Side-chain choices for a minibinder against a DUF4352 domain

A surface made largely of β-strands poses a chemical problem: small hydroxyl groups lie among hydrophobic side chains, and a binder must cover the oily patches without stranding the polar groups it buries. Here that surface belongs to a DUF4352 domain-containing protein, and the binder is a 67-residue helical miniprotein.

Target sequence: MGSLGQFWTVTINSVGALSESKDYYFTAPFDMTLFHVSMCNLTNGTTSVQLKNTTDSTNLTDDDTVGEGSTPTEINLDDMTDDQYPHIDKGDVVHFDIDDTDGDDVLIVATFLVG

Starting binder: SNLEKQENLFDKLGLTPEQREFFYDGEPTADELIEFYQSVADQTDNPAIKKVFQSQADYVKKYKAEQ

A model of the two together, with the target as the first chain:
């Protein structure tokens, strides 16, 4: 059984203490499916992160709280809208919505399935 | 600048030049992605970065085992 698909990895780091909400956008370079997200505040604090499809005006995930230190917050299937791996069409605008002002040095790593 | 932030991120993660290519051109297989995530987790001295990348490696391994 060979590999049946390819993956794509995205890493976002919001350096420094959050003094306001941060928004990171990218355009999907191909059809893809959100698979898993791991994230934490590298320094201190607590923030919330939600992934959205701005083109479709939909949420890809629940709004999740991100803690500090060496305990990452994970977004797995059960944390995704309707408990389904959400599909993202090529050209859709994906939004990493970082909310709250208590986070510091937020690191987000997301894995997508190509297709 | 976004370019400066990206280079600072690569330095923060301790990425080798080869590992940095994953952020530009990579559409890795499951095995390639697992090795990439595991390598970053193994080489970093930052416990938070280690666990974030270990979490990703473990999840892709779980998916592969279920196939």
């Amino acid at each position: 059984m060979g590999s049946l698909g390819q993956f794509w990895t995205v890493t976002i780091n919001s350096v420094g203490a959050l003094s306001e909400s941060k928004d990171y956008y990218f355009t999907a370079p191909f059809d893809m499916t959100l698979f898993h997200v791991s994230m934490c505040n590298l320094t201190n604090g607590t923030t919330s992160v939600q992934l959205k499809n701005t083109t479709d005006s939909t949420n890809l995930t629940d709004d999740d709280t991100v803690g500090e230190g060496s305990t990452p917050t994970e977004i797995n299937l059960d944390d995704m809208t309707d408990d389904q791996y959400p599909h993202i069409d090529k050209g859709d605008v994906v939004h990493f919505d970082i909310d709250d002002t208590d986070g510091d040095d937020v690191l987000i790593v997301a894995t997508f399935l190509v297709g | 600048s976004n370019l400066e932030k990206q280079e600072n991120l690569f330095d923060k993660l301790g990425l080798t030049p080869e590992q940095r290519e994953f952020f530009y051109d990579g559409e890795p297989t499951a095995d390639e992605l697992i090795e990439f995530y595991q390598s970053v987790a193994d080489q970093t001295d930052n416990p938070a970065i280690k666990k974030v990348f270990q979490s990703q490696a473990d999840y892709v391994k779980k998916y592969k085992a279920e196939q």

All structures and outcomes here are computed, and none has been checked by experiment. Each variant carries one replacement in the binder and is compared with the parent sequence, meaning the best design up to that point.

What does A30R, in helix 3, do? It is predicted to diminish binding sharply. Both alanine and arginine touch target F7, so the longer side chain finds no new partner. The contacts do not explain the loss, though a large charged group may be hard to accommodate there.

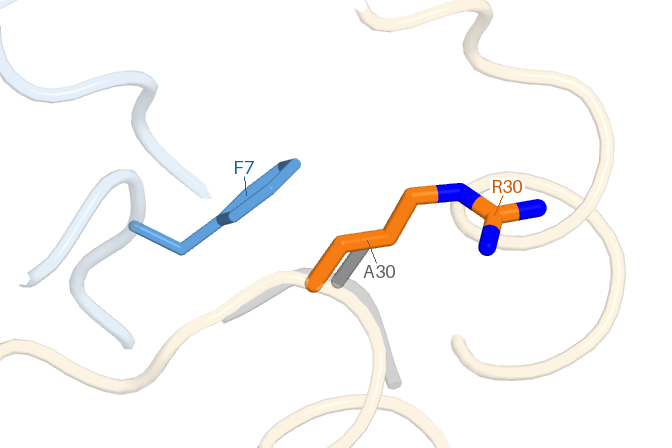
A30R beside target F7, with the old side chain in gray, the new one in orange and target residues in blue. In every panel, a dashed line is a polar contact in that particular model; the description keeps to bonds found in a majority of the models.

How does K51Y, in helix 4, fare? This variant is predicted to diminish binding. The lysine hydrogen-bonds to target S70 and lies against target P72, whereas tyrosine keeps only the proline contact. A stiff, bulky ring may fit poorly beside this target loop.

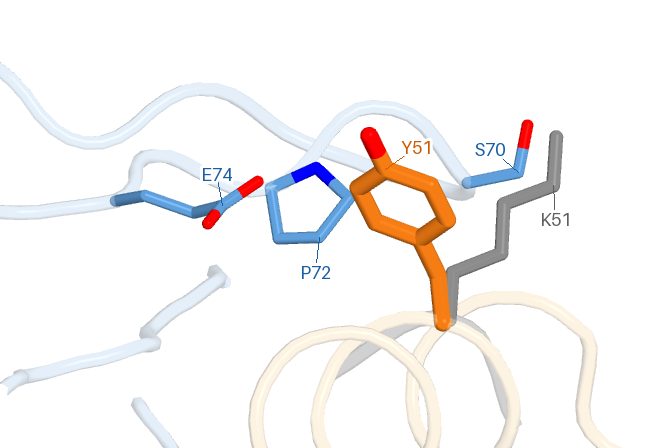
K51Y with target S70, P72 and E74.

What follows from A48K, also in helix 4? The replacement is predicted to boost binding. Alanine only grazes target C40, L42 and G69. Lysine lies along target C40, L42 and S70 and hydrogen-bonds to the backbone of target N41, T43 and E68. Its long chain probably fills vacant space while delivering an amino group to backbone carbonyls. A48K joins the parent sequence.

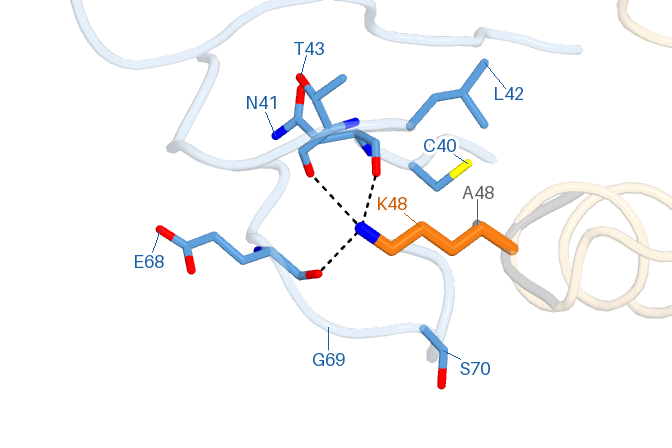
A48K with target C40, N41, L42, T43, E68, G69 and S70.

What is the effect of Y37R in helix 3? Predicted binding is greatly diminished. The tyrosine hydrogen-bonds to target T9 and T111 while resting against target T9 and V109. With arginine, no reliable bound arrangement emerges. A flexible, charged donor is apparently a poor substitute for a neutral ring tipped with a hydroxyl.

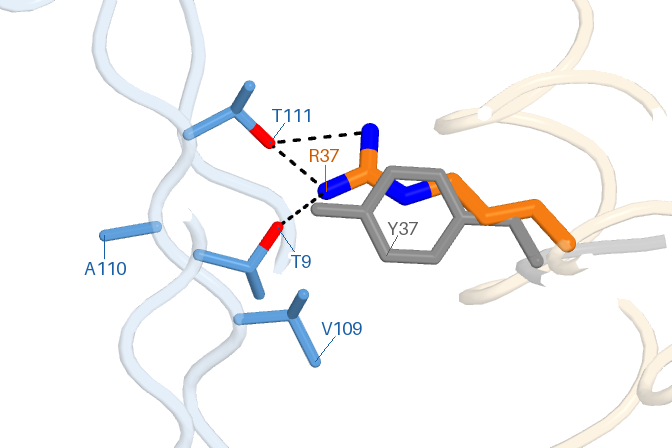
Y37R with target T9, V109, A110 and T111.

Does P28V, in the loop before helix 3, matter? Predicted binding stays about the same. Valine, like proline, touches target F7 and keeps a backbone-to-backbone hydrogen bond with it, an interaction that needs no particular side chain. The parent sequence retains proline.

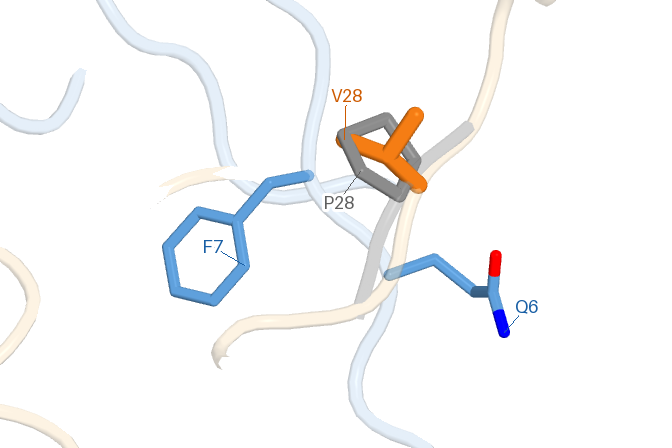
P28V with target Q6 and F7.

What happens with I49T in helix 4? It is predicted to diminish binding severely. Isoleucine makes a hydrophobic contact with target L42, and the threonine variant cannot be placed on the target with confidence. Both residues are β-branched, so the likely problem is the smaller, more polar side chain.

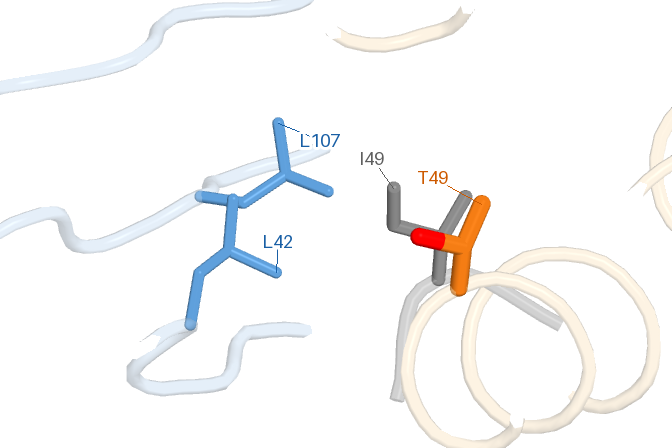
I49T, overlaid on the pose of the parent sequence, with target L42 and L107.

How does L13F, in helix 1, compare? The variant is predicted to diminish binding strongly. Leucine touches target L107, and phenylalanine keeps that contact while adding target T11. However, binder F22 loses contact with target T9, suggesting that the ring disturbs the surrounding fit.

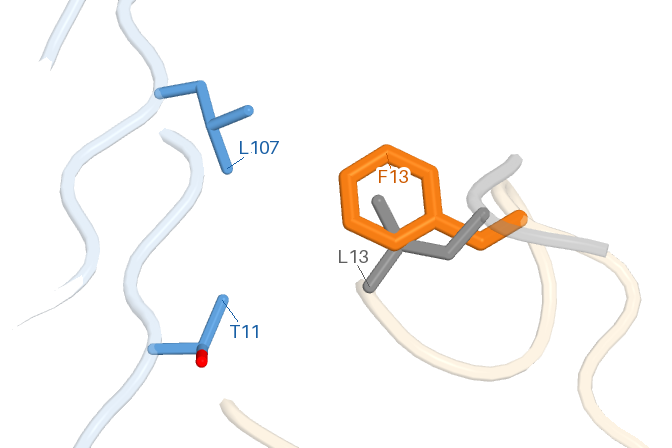
L13F with target T11 and L107.

What about L9K, a turn earlier in that helix? It is predicted to diminish binding. Leucine covers target T11 and N13, while lysine touches target T11 and I12 and hydrogen-bonds to the T11 backbone. Meanwhile, binder K12 loses its hydrogen bond to target N13 and its salt bridge to target D105. The new bond may not repay that disruption.

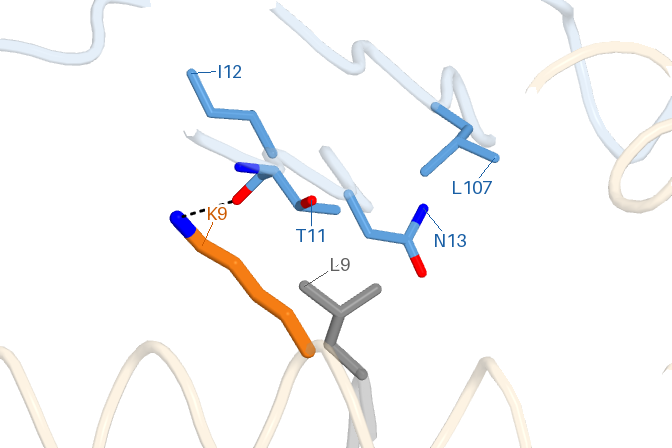
L9K with target T11, I12, N13 and L107.

What does L13V do? Predicted binding is diminished, although the drop is smaller than with phenylalanine. Valine no longer reaches target L107 and has no consistent target contact. Together, the two variants suggest that this position prefers a hydrophobic side chain of leucine's size and shape.

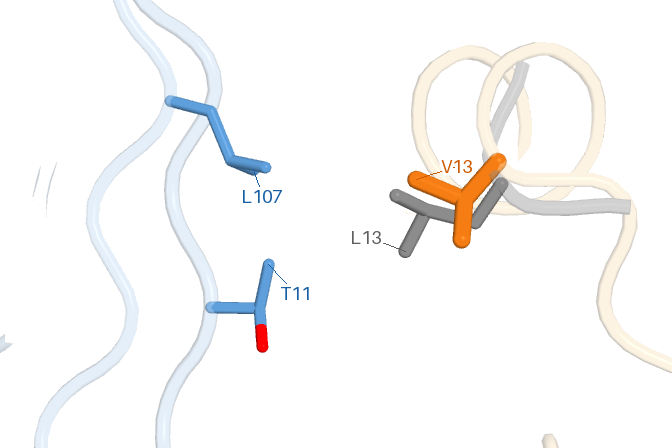
L13V with target T11 and L107.

What comes of F53V in helix 4? This replacement is predicted to diminish binding greatly. Phenylalanine rests against target V109, but valine makes no lasting contact with the target. Binder L13 and F22 also lose their contacts with target L107 and T9, respectively, so the ring may support its neighbors.

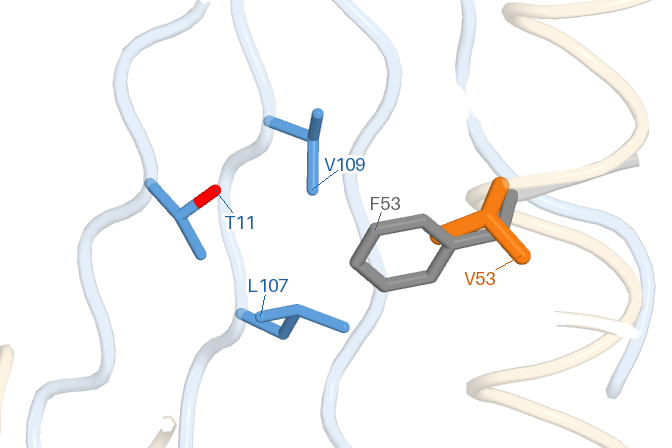
F53V with target T11, L107 and V109.

And F53L, at the same position? It too is predicted to diminish binding greatly. Leucine fails to keep the contact with target V109, and the binder shifts on the target. The same neighboring contacts disappear, along with that between binder L9 and target N13. Hydrophobicity alone seems insufficient without the ring's reach and flat shape.

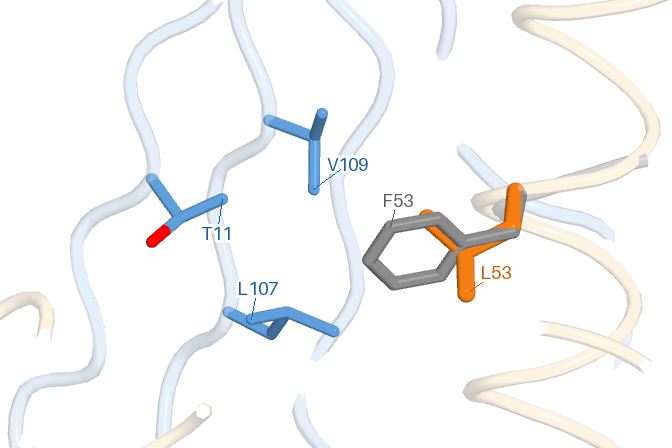
F53L with target T11, L107 and V109.

How does K12N, in helix 1, turn out? The prediction is for diminished binding. Asparagine preserves the hydrogen bond to target N13 but gives up lysine's salt bridge with target D105 and its contact with target L42. Length and positive charge probably both help, though this variant cannot separate them.

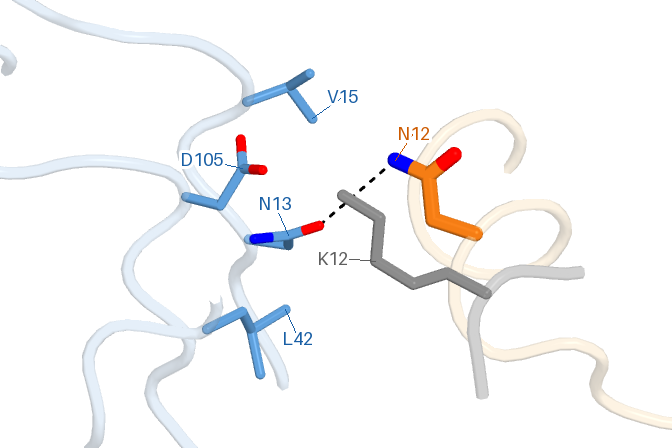
K12N with target N13, V15, L42 and D105.

What does F23Y, in helix 2, change? It is predicted to boost binding. Phenylalanine touches target T11. Tyrosine keeps that contact, adds a hydrogen bond to the same threonine and also touches target T9. The hydroxyl plausibly supplies a polar partner without sacrificing the ring's fit. F23Y joins A48K in the parent sequence.

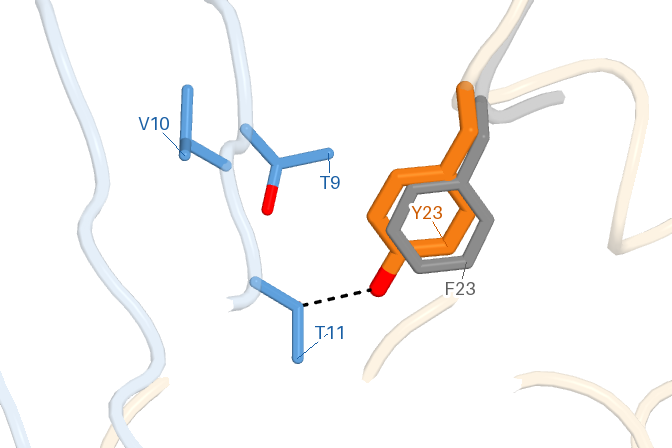
F23Y with target T9, V10 and T11.

What results from V60F in helix 4? Predicted binding is diminished. Valine touches target F7, and phenylalanine extends to target F35, H36 and T111 as well. Yet binder L33, Y59 and Y63 lose contacts with target T9, N76 and L113, respectively. The ring may win its extra contacts by crowding its neighbors.

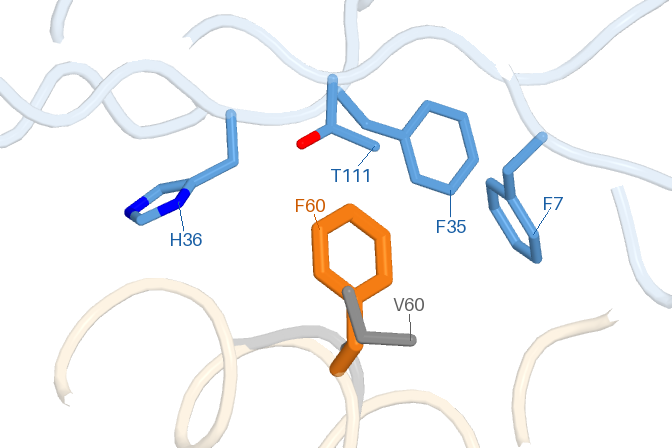
V60F with target F7, F35, H36 and T111.

How does V52W, in the same helix, behave? It is predicted to diminish binding drastically. Valine nestles against target S38, M39, C40 and V109, with a backbone hydrogen bond to S38. Tryptophan yields no dependable model of the complex, most likely because its double ring is too large for this enclosed spot.

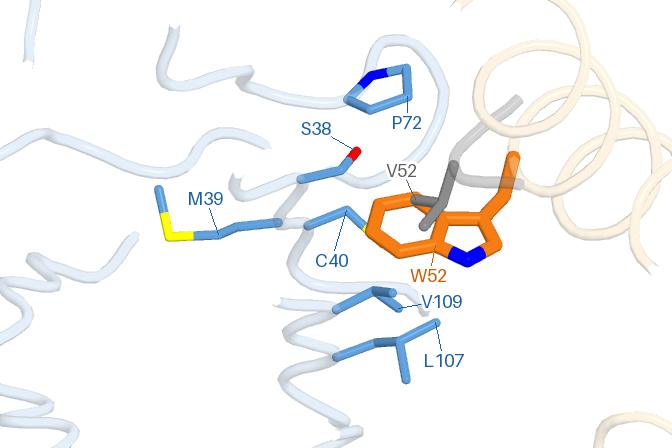
V52W with target S38, M39, C40, P72, L107 and V109.

What is the effect of K51A? Predicted binding is essentially unchanged, and the parent sequence keeps lysine. That lysine now touches target S70 and P72, while alanine touches only P72. Since giving up S70 costs little here, the earlier K51Y result more likely reflects tyrosine's bulk than a need for lysine.

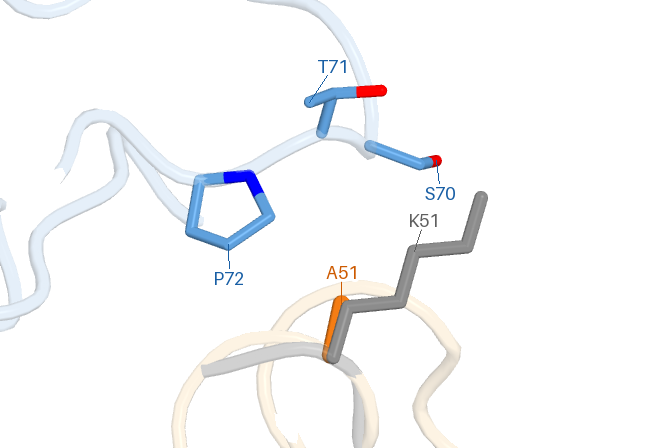
K51A with target S70, T71 and P72.

What happens with V52L? Binding is predicted to hold roughly steady. Leucine keeps valine's neighbors and adds target L107, but the backbone hydrogen bond to target S38 goes, as does the contact between binder L13 and target L107. The site seems to accept modest aliphatic growth without rewarding it, and valine stays.

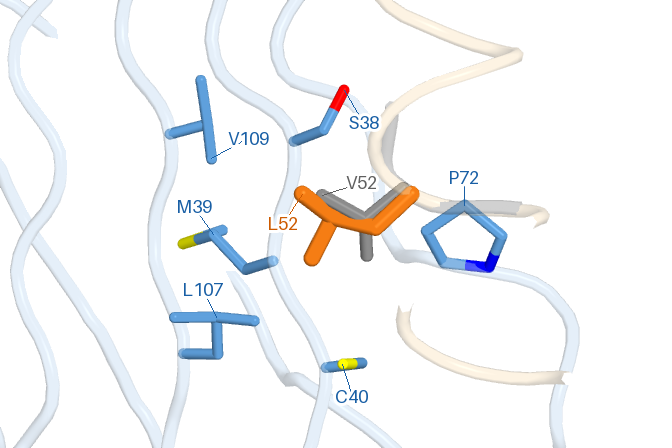
V52L with target S38, M39, C40, P72, L107 and V109.

How does Y63K, late in helix 4, compare? It leaves predicted binding much as it was. Tyrosine touches target F7, F35 and L113, whereas lysine touches only F35. These ring contacts, near the end of the helix, apparently contribute little. The replacement is not carried forward.

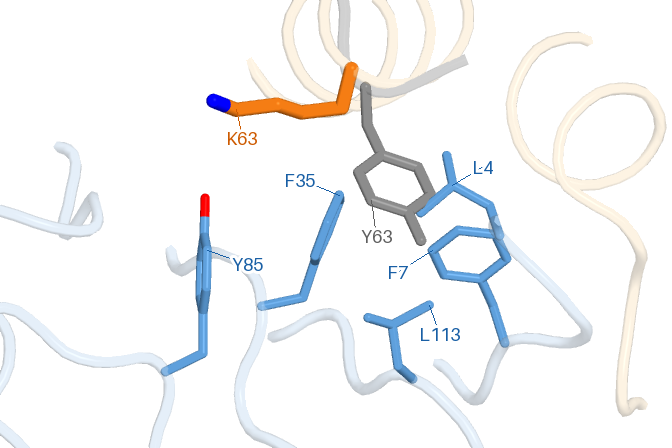
Y63K with target L4, F7, F35, Y85 and L113.

What does S55L, midway along helix 4, do? There is little change in predicted binding, so serine remains. Serine hydrogen-bonds to target S38 and touches target E74. Leucine gives up the bond but touches target P72 as well as E74, while binder K48 loses its bond to the backbone of target E68. Added hydrophobic contact may roughly offset the polar losses.

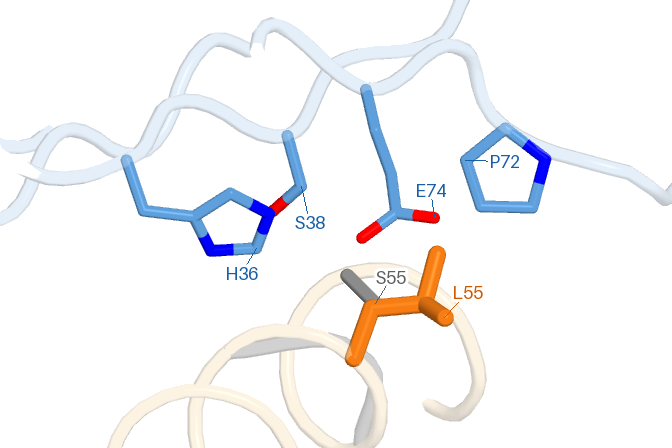
S55L with target H36, S38, P72 and E74.

The best design overall carries A48K and F23Y. It is predicted to boost binding relative to the starting binder, and its interface is modelled with confidence.

Final binder: SNLEKQENLFDKLGLTPEQREFYYDGEPTADELIEFYQSVADQTDNPKIKKVFQSQADYVKKYKAEQ

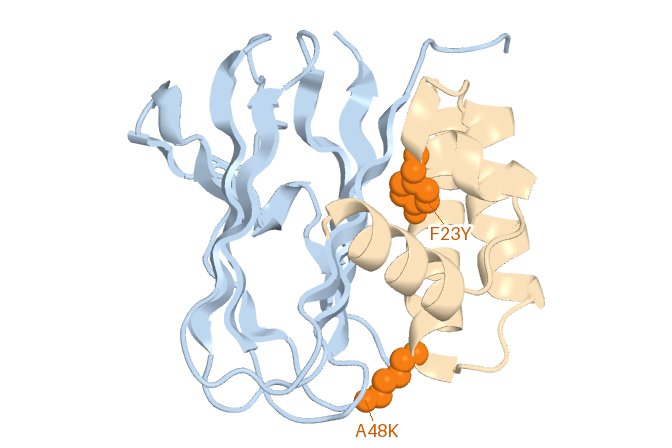
The final complex, with the target in pale blue, the binder in pale orange and the side chains that differ from the start as orange spheres.

For this target, the predictions favor a closely fitted hydrophobic center in the binder: isoleucine at 49 against target L42, valine or leucine at 52 over target S38 to C40, and phenylalanine at 53 against target V109. They also favor leucines at binder positions 9 and 13 and small side chains at 30 and 60, beside target F7.

The favored polar groups are those that reach a specific partner. Binder Y23 and Y37 pair their hydroxyls with the target's strand threonines, binder K48 reaches the target's loop backbone, and binder K12 meets target D105. Binder Q56 and Y59 also hydrogen-bond to the target in the model, but their importance is untested. Positions 28, 51, 55 and 63 each tolerate at least one alternative.

The predictions argue against new aromatic bulk at binder positions 13, 51, 52 and 60, smaller side chains at 12, 13, 49 and 53, and positive charges at 9, 30 and 37. They favor added contacts that fill open space or satisfy a polar group while leaving the neighboring fit intact.